Student: Which surface of the flagellar protein FlgN from Desulfurella does this nanobody cover?

Target: MQEQLECIFQNIIAFYNELIEITKKETNCLTYIAVDDLETTIKHKKVVLQKLTANIRHLGELLKQEDKEKFSNYINTIKELSKKLEIQNQINAQIAQQHIAFSQSLIDLYSSFKKISQTYDKRSLIRYKSENNIRG

Starting binder: QVQLQESGGGLVQPGGSLRLSCAASGLTSNILEMSWYRQAPGKERELVATTQMYSDYIQYADSVKGRFTISRDNAKNTVSLQMNSLKPEDTAVYYCNLERVRDGRFYHYWGQGTQVTVSS

A model of the two together, with the target as the first chain:
Amino acid sequence: MQEQLECIFQNIIAFYNELIEITKKETNCLTYIAVDDLETTIKHKKVVLQKLTANIRHLGELLKQEDKEKFSNYINTIKELSKKLEIQNQINAQIAQQHIAFSQSLIDLYSSFKKISQTYDKRSLIRYKSENNIRG
Amino acid sequence: QVQLQESGGGLVQPGGSLRLSCAASGLTSNILEMSWYRQAPGKERELVATTQMYSDYIQYADSVKGRFTISRDNAKNTVSLQMNSLKPEDTAVYYCNLERVRDGRFYHYWGQGTQVTVSS
Repeated sequence: MQEQLECIFQNIIAFYNELIEITKKETNCLTYIAVDDLETTIKHKKVVLQKLTANIRHLGELLKQEDKEKFSNYINTIKELSKKLEIQNQINAQIAQQHIAFSQSLIDLYSSFKKISQTYDKRSLIRYKSENNIRG
Repeated sequence: QVQLQESGGGLVQPGGSLRLSCAASGLTSNILEMSWYRQAPGKERELVATTQMYSDYIQYADSVKGRFTISRDNAKNTVSLQMNSLKPEDTAVYYCNLERVRDGRFYHYWGQGTQVTVSS
């Protein structure tokens, strides 16, 4: 029982460490807009998170109140790792939001430029539709 | 020092069944999970099923869900794969994989594989 609980705690810690490394890789992918690597990294992160969640659930089924004091060092380590992961996730969310906002600004600018170009192209002949391009 | 022995492969007709088995021996402490992978000729090795030693986590590839069932015997450090409703597409070498945690790191061990052939 105690040996089994120690193994489960060690597994949870290992998954947290792996998630933190995956989330740092995600930060890199977001920073350099590495779309293919980002997709692969997020798929991997989801799988590891599912494994972590299953192990935490199993720990909760086995861990008794009297065991919590004996394993307090493991529990505190997991709390620290959880905070570290949450902070890194918040950083990644902010980076992703900045890229979304920047991309939307470029789309708006390009759409404005396209309307101006279409107006000049069409003034001498015919009205031009805003639907992108003359269908050929 | 971990050794994996697969068994149960063979030739079967479409719609048939096979049961693969994998036994782990040697230094097998802190086993996290045992898995089945497969590799068809000219293709990359792909995950088929995973089960964990100390949780109820089970994963199946989408292509085998509902047809294959992974199970484990923790006392014998053995994992089995019951394969039902077999298709020609399931033809591959099936590999057993064991993952353990040691010093906060993951270690993978592979068997030599067992051939499964589904042919009429």

Tutor: It covers a helical surface. With each chain numbered sequentially, binder CDR1 and CDR3 meet target N11, A14, F15 and E18, while CDR2 reaches target Q4, C7, I8 and the stretch from Q50 to N55. All structures and outcomes here are computed predictions, not measurements.

Student: Does L32I+S55Y strengthen binding?

Tutor: No, predicted binding gets weaker. Binder L32 in CDR1 rests against target N11 and F15, and binder S55 in CDR2 against target A54 and N55. The candidate has no reliable placement, so neither replacement can be singled out.

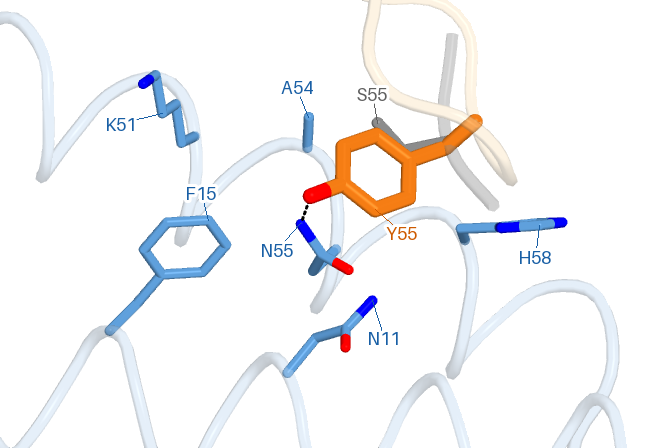
S55Y near target A54, N55 and H58, with the old side chain gray, the new one orange and target residues blue. Dashes in these pictures mark polar contacts in a single prediction; the discussion ignores those that don't recur across predictions.

Student: Should L32N be considered a gain-of-binding variant?

Tutor: Yes, the predicted gain is large, making it the best design so far. The new amide hydrogen-bonds to target N11, which leucine's side chain cannot do, and probably suits this polar spot better. Elsewhere, the backbone of binder G104 gains a hydrogen bond to target N17.

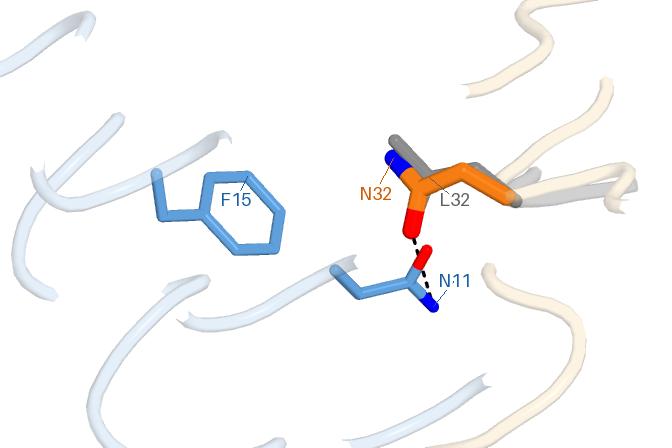
L32N beside target N11 and F15.

Student: Is the interaction likely to be reinforced by N32L+Y57I?

Tutor: No, it is predicted to be badly undermined. The candidate gives up the amide facing target N11 and the CDR2 ring lying against target Q50 and K51, and no dependable pose emerges. Undoing the previous gain probably contributes.

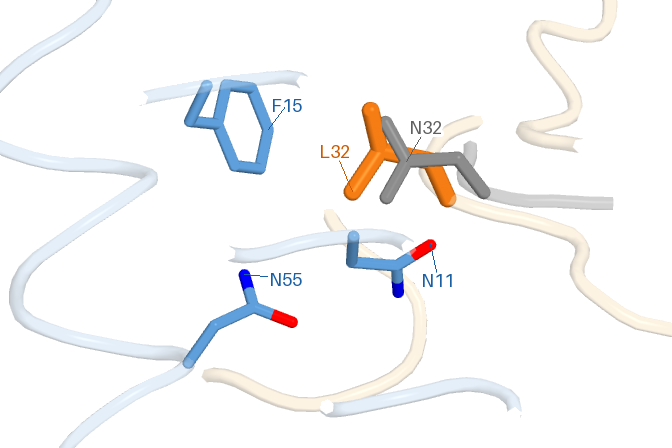
N32L near target N11, F15 and N55.

Student: Does S55P+G104T make the binder stickier?

Tutor: No, it is modelled as far less sticky, with an uncertain pose. Proline could distort CDR2 beside target A54 and N55, or threonine could strain the CDR3 backbone that bonds to target N17.

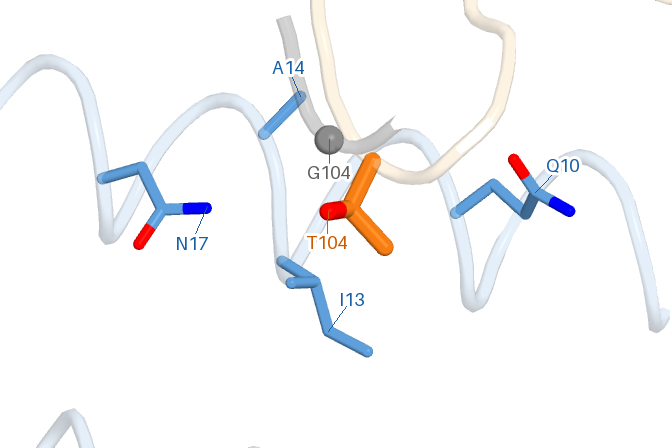
G104T near target Q10, I13, A14 and N17.

Student: Can S55L+G104V be regarded as beneficial for engaging the target?

Tutor: No, it is predicted to be very detrimental. Small residues facing target A54, N55 and N17 become bulkier and hydrophobic. They may fit poorly, but there is no trustworthy structure to show how.

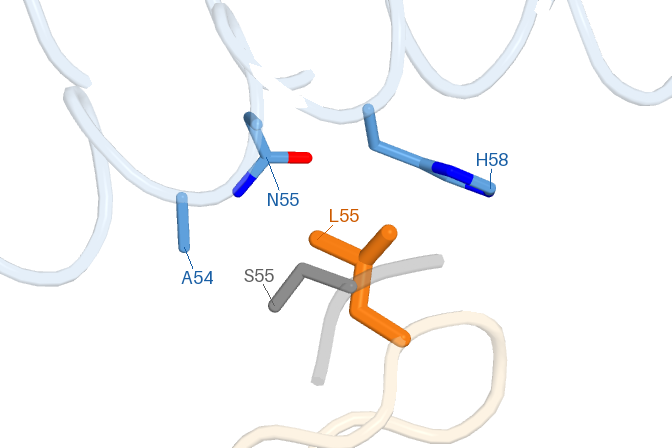
S55L beside target A54, N55 and H58.

Student: Does R105K+F106M strengthen binding?

Tutor: No, computed binding weakens. In CDR3, either residue at 105 only grazes target A14. Methionine keeps the ring's contacts with target A14 and F15 but loses E18, and binder V101 slips off target N11. The missing ring is a plausible, unisolated cause.

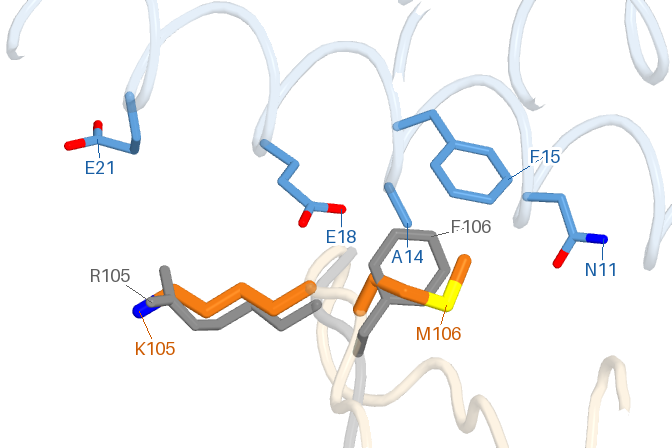
R105K+F106M near target A14, F15, E18 and E21.

Student: Is G104L a gain-of-binding variant?

Tutor: No, it loses predicted binding. Leucine keeps the backbone bond to target N17 and adds packing against target Q10 and I13, so the contacts do not explain the loss.

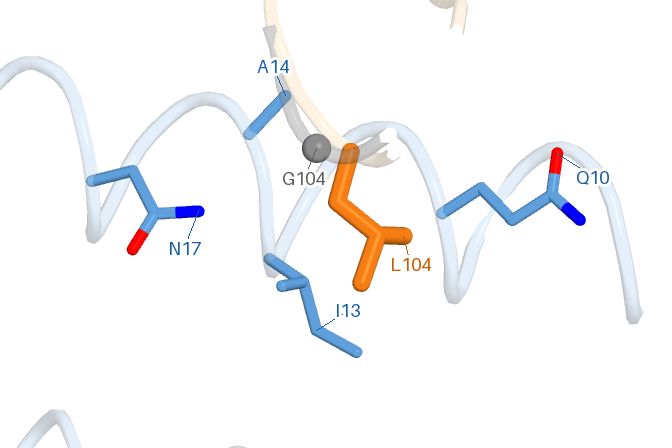
G104L beside target Q10, I13 and N17.

Student: Is Q52V+G104P likely to reinforce the interaction?

Tutor: No, it is expected to undermine it severely, and the placement is unreliable. Valine in CDR2 cannot reproduce the hydrogen bond from binder Q52 to target N55, while proline restricts the backbone facing target N17. Either could matter.

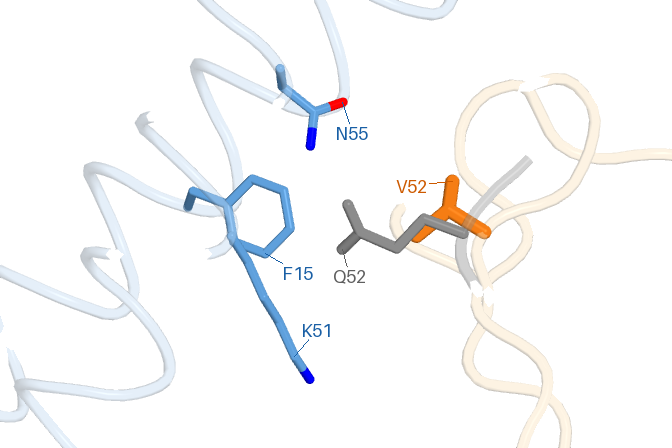
Q52V laid onto the earlier design's pose, near target F15, K51 and N55.

Student: Does Y57R+G104D make the binder stickier?

Tutor: No, far less sticky in the prediction, with no settled pose. Arginine trades aromatic packing for a positive charge near target K51, and aspartate brings a charge near hydrophobic target I13. Both may be unfavorable.

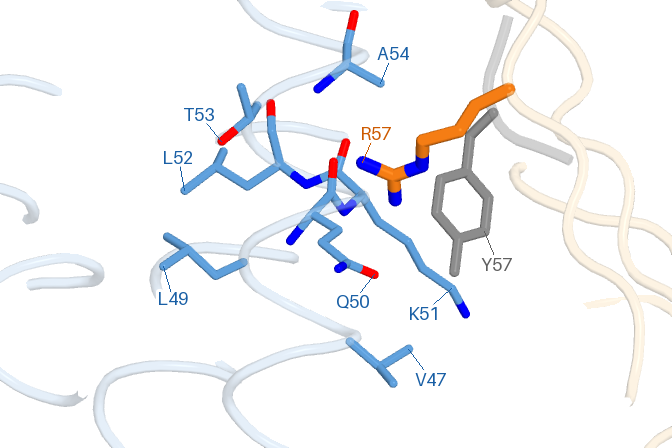
Y57R laid onto the earlier design's pose, near target Q50, K51 and A54.

Student: Is N32D beneficial for engagement?

Tutor: No, it is computed to be highly detrimental, leaving no credible pose. Aspartate resembles asparagine in shape, but is charged and lacks its side-chain hydrogen-bond donor. That suggests the site at target N11 prefers a neutral amide.

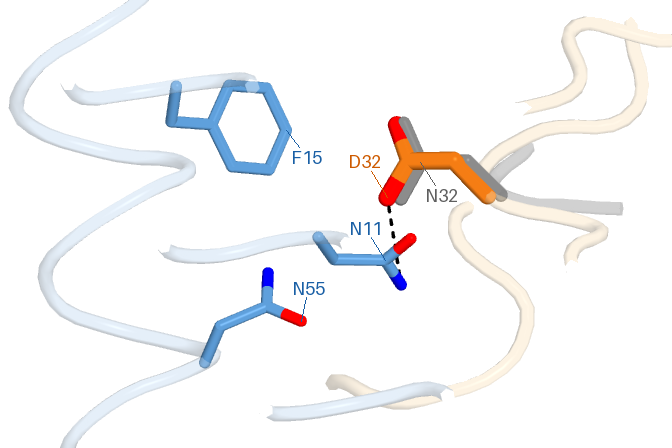
N32D near target N11, F15 and N55.

Student: Does V101N strengthen binding?

Tutor: Yes, predicted binding strengthens, and V101N joins L32N in the best design so far. In CDR3, valine leans on target Q10, N11 and A14, whereas asparagine hydrogen-bonds to N11 and the backbone of Q10. This apparently outweighs binder N32 losing its bond to target N11, and binder F106 shifting from target E18 to N11.

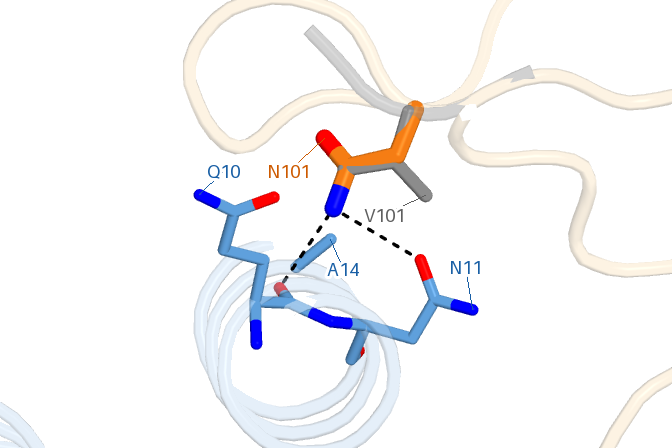
V101N beside target Q10, N11 and A14.

Student: Should M53R+R100E count as a gain of binding?

Tutor: No, the predicted effect is neutral. Neither position, in CDR2 and CDR3 respectively, touches the target steadily before or after. Binder N30 gains contacts with target C7 and N11 while binder F106 leaves target N11, with no evident net benefit.

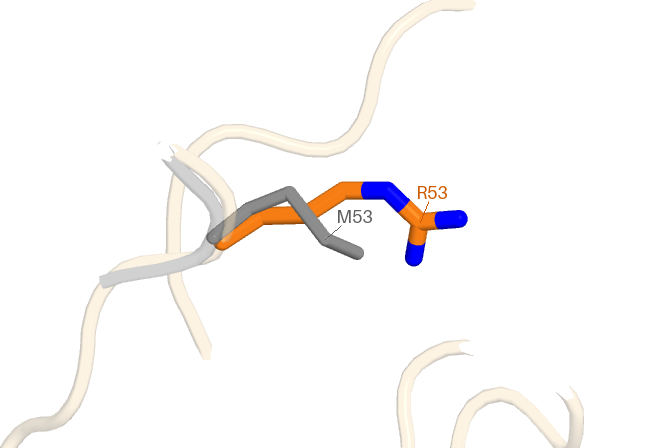
M53R, with no target residue close enough to draw.

Student: Is the interaction likely to be reinforced by S55G?

Tutor: No, the prediction is that it suffers. Serine sits against target A54 and N55, while glycine only brushes them and target H58. Losing that packing seems to cost more than new hydrogen bonds from binder N30 and Q52 return.

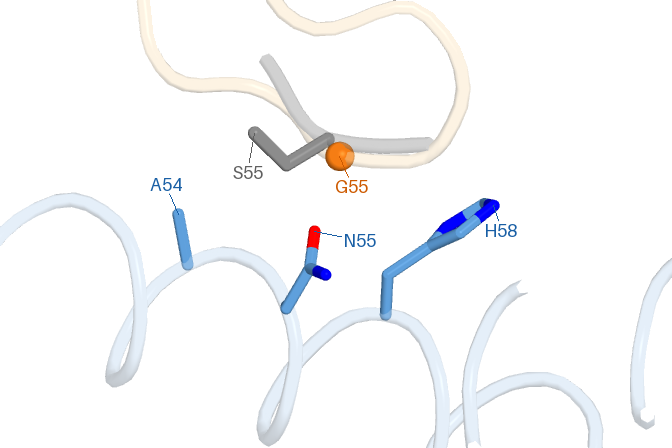
S55G beside target A54, N55 and H58.

Student: Does Y57Q make the binder stickier?

Tutor: No, it is modelled as less sticky. Glutamine touches target A54 instead of Q50 and K51, and binder S55 loses target N55. The broad ring probably covers those long target side chains better.

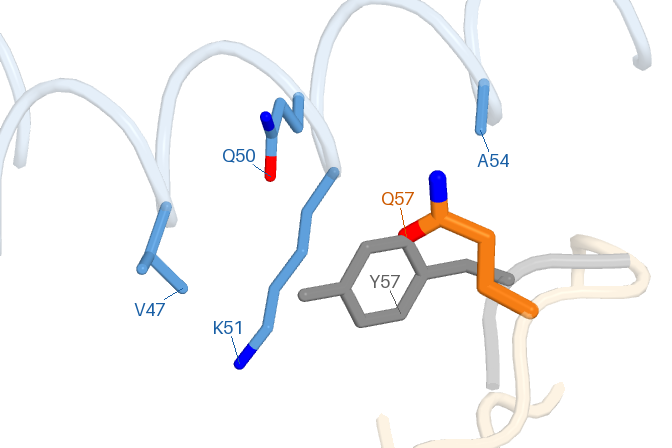
Y57Q near target Q50, K51 and A54.

Student: Can G104H+F106V be regarded as beneficial?

Tutor: No, it is predicted to be strongly detrimental. It enlarges the residue bonded to target N17 and removes the ring covering target N11, A14 and F15. Lost packing may contribute, but the pose is too uncertain to tell.

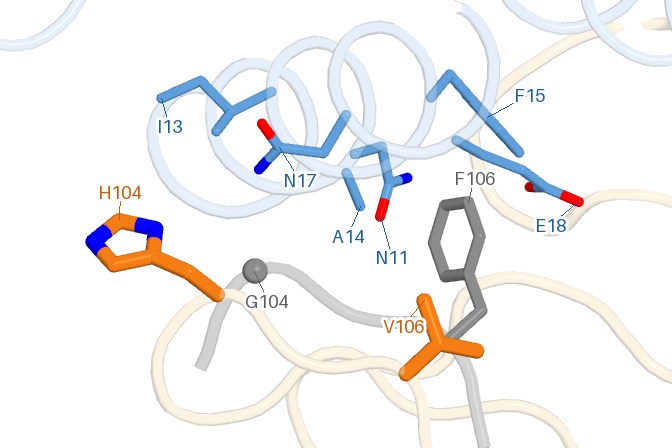
G104H+F106V near target N11, A14, F15 and N17.

Student: Does R100E+G104Y strengthen binding?

Tutor: Yes, computed binding strengthens, and both replacements enter the best design so far. Tyrosine keeps the backbone bond to target N17 and lies against target Q10 and I13. Binder 100 still makes no steady contact, but binder N30 now engages target C7, Q10 and N11. Leucine at 104 makes the same contacts as tyrosine yet fares worse than glycine, so the ring may fit better, or R100E may help indirectly.

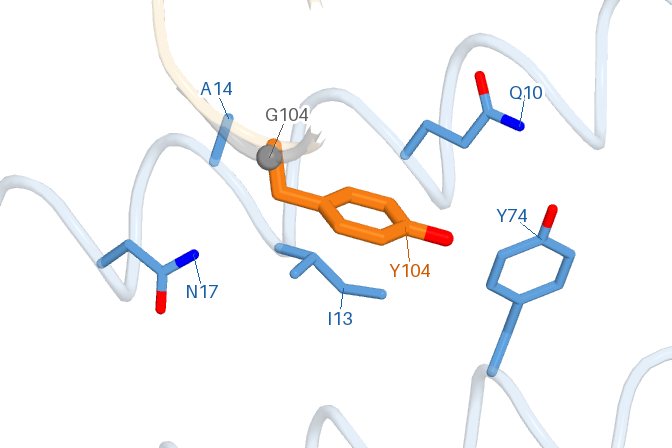
G104Y near target Q10, I13, N17 and Y74.

Student: Is M53R alone a gain-of-binding variant?

Tutor: No, predicted binding stays about the same, and the replacement is not kept. Neither methionine nor arginine holds a contact with the target, which probably explains the indifference.

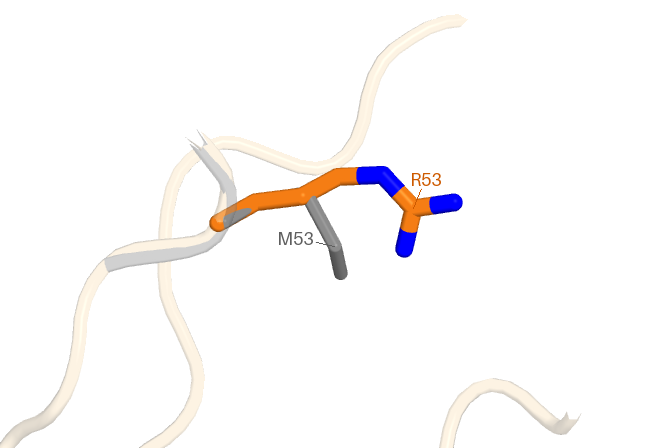
M53R, with no target residue within drawing distance.

Student: Which design is best overall?

Tutor: The one carrying L32N+R100E+V101N+G104Y, predicted to bind far better than the start, with a confidently modelled interface.

Its sequence: QVQLQESGGGLVQPGGSLRLSCAASGLTSNINEMSWYRQAPGKERELVATTQMYSDYIQYADSVKGRFTISRDNAKNTVSLQMNSLKPEDTAVYYCNLEENRDYRFYHYWGQGTQVTVSS

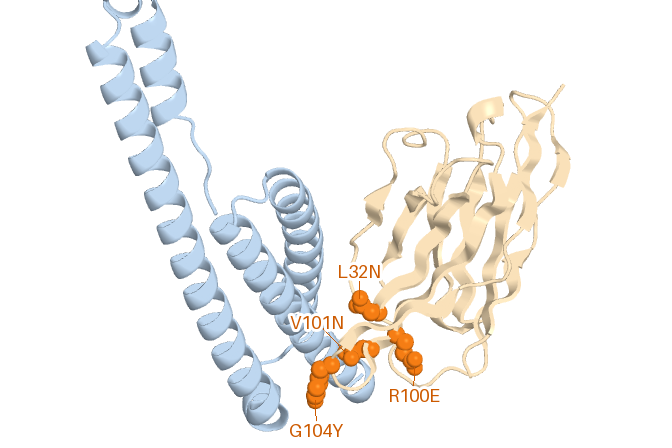
The whole final complex, with the target pale blue, the binder pale orange and side chains that differ from the start as orange spheres.

Student: So what does this target want from a binder?

Tutor: The predictions favor neutral amides at binder 32 and 101, each supported by a single replacement. In the final model both hydrogen-bond to target N11, as does binder N30. They also favor aromatic rings: binder Y57 against target Q50 and K51 and, on evidence from paired replacements, binder F106 over target A14 and F15 and binder Y104 over target Q10 and I13.

Serine fares best among the residues tried at binder 55, and binder Q52 supplies a hydrogen bond to target N55. The packing of binder Y54 and the salt bridges from binder E33 and R105 to target K51 and E21 appear in the model, though none is tested alone.

The predictions argue against leucine or aspartate at binder 32, glycine at 55, leucine at 104, and giving up the rings at 57 or 106. Most candidates that alter 104 fare poorly, so added bulk there is not enough.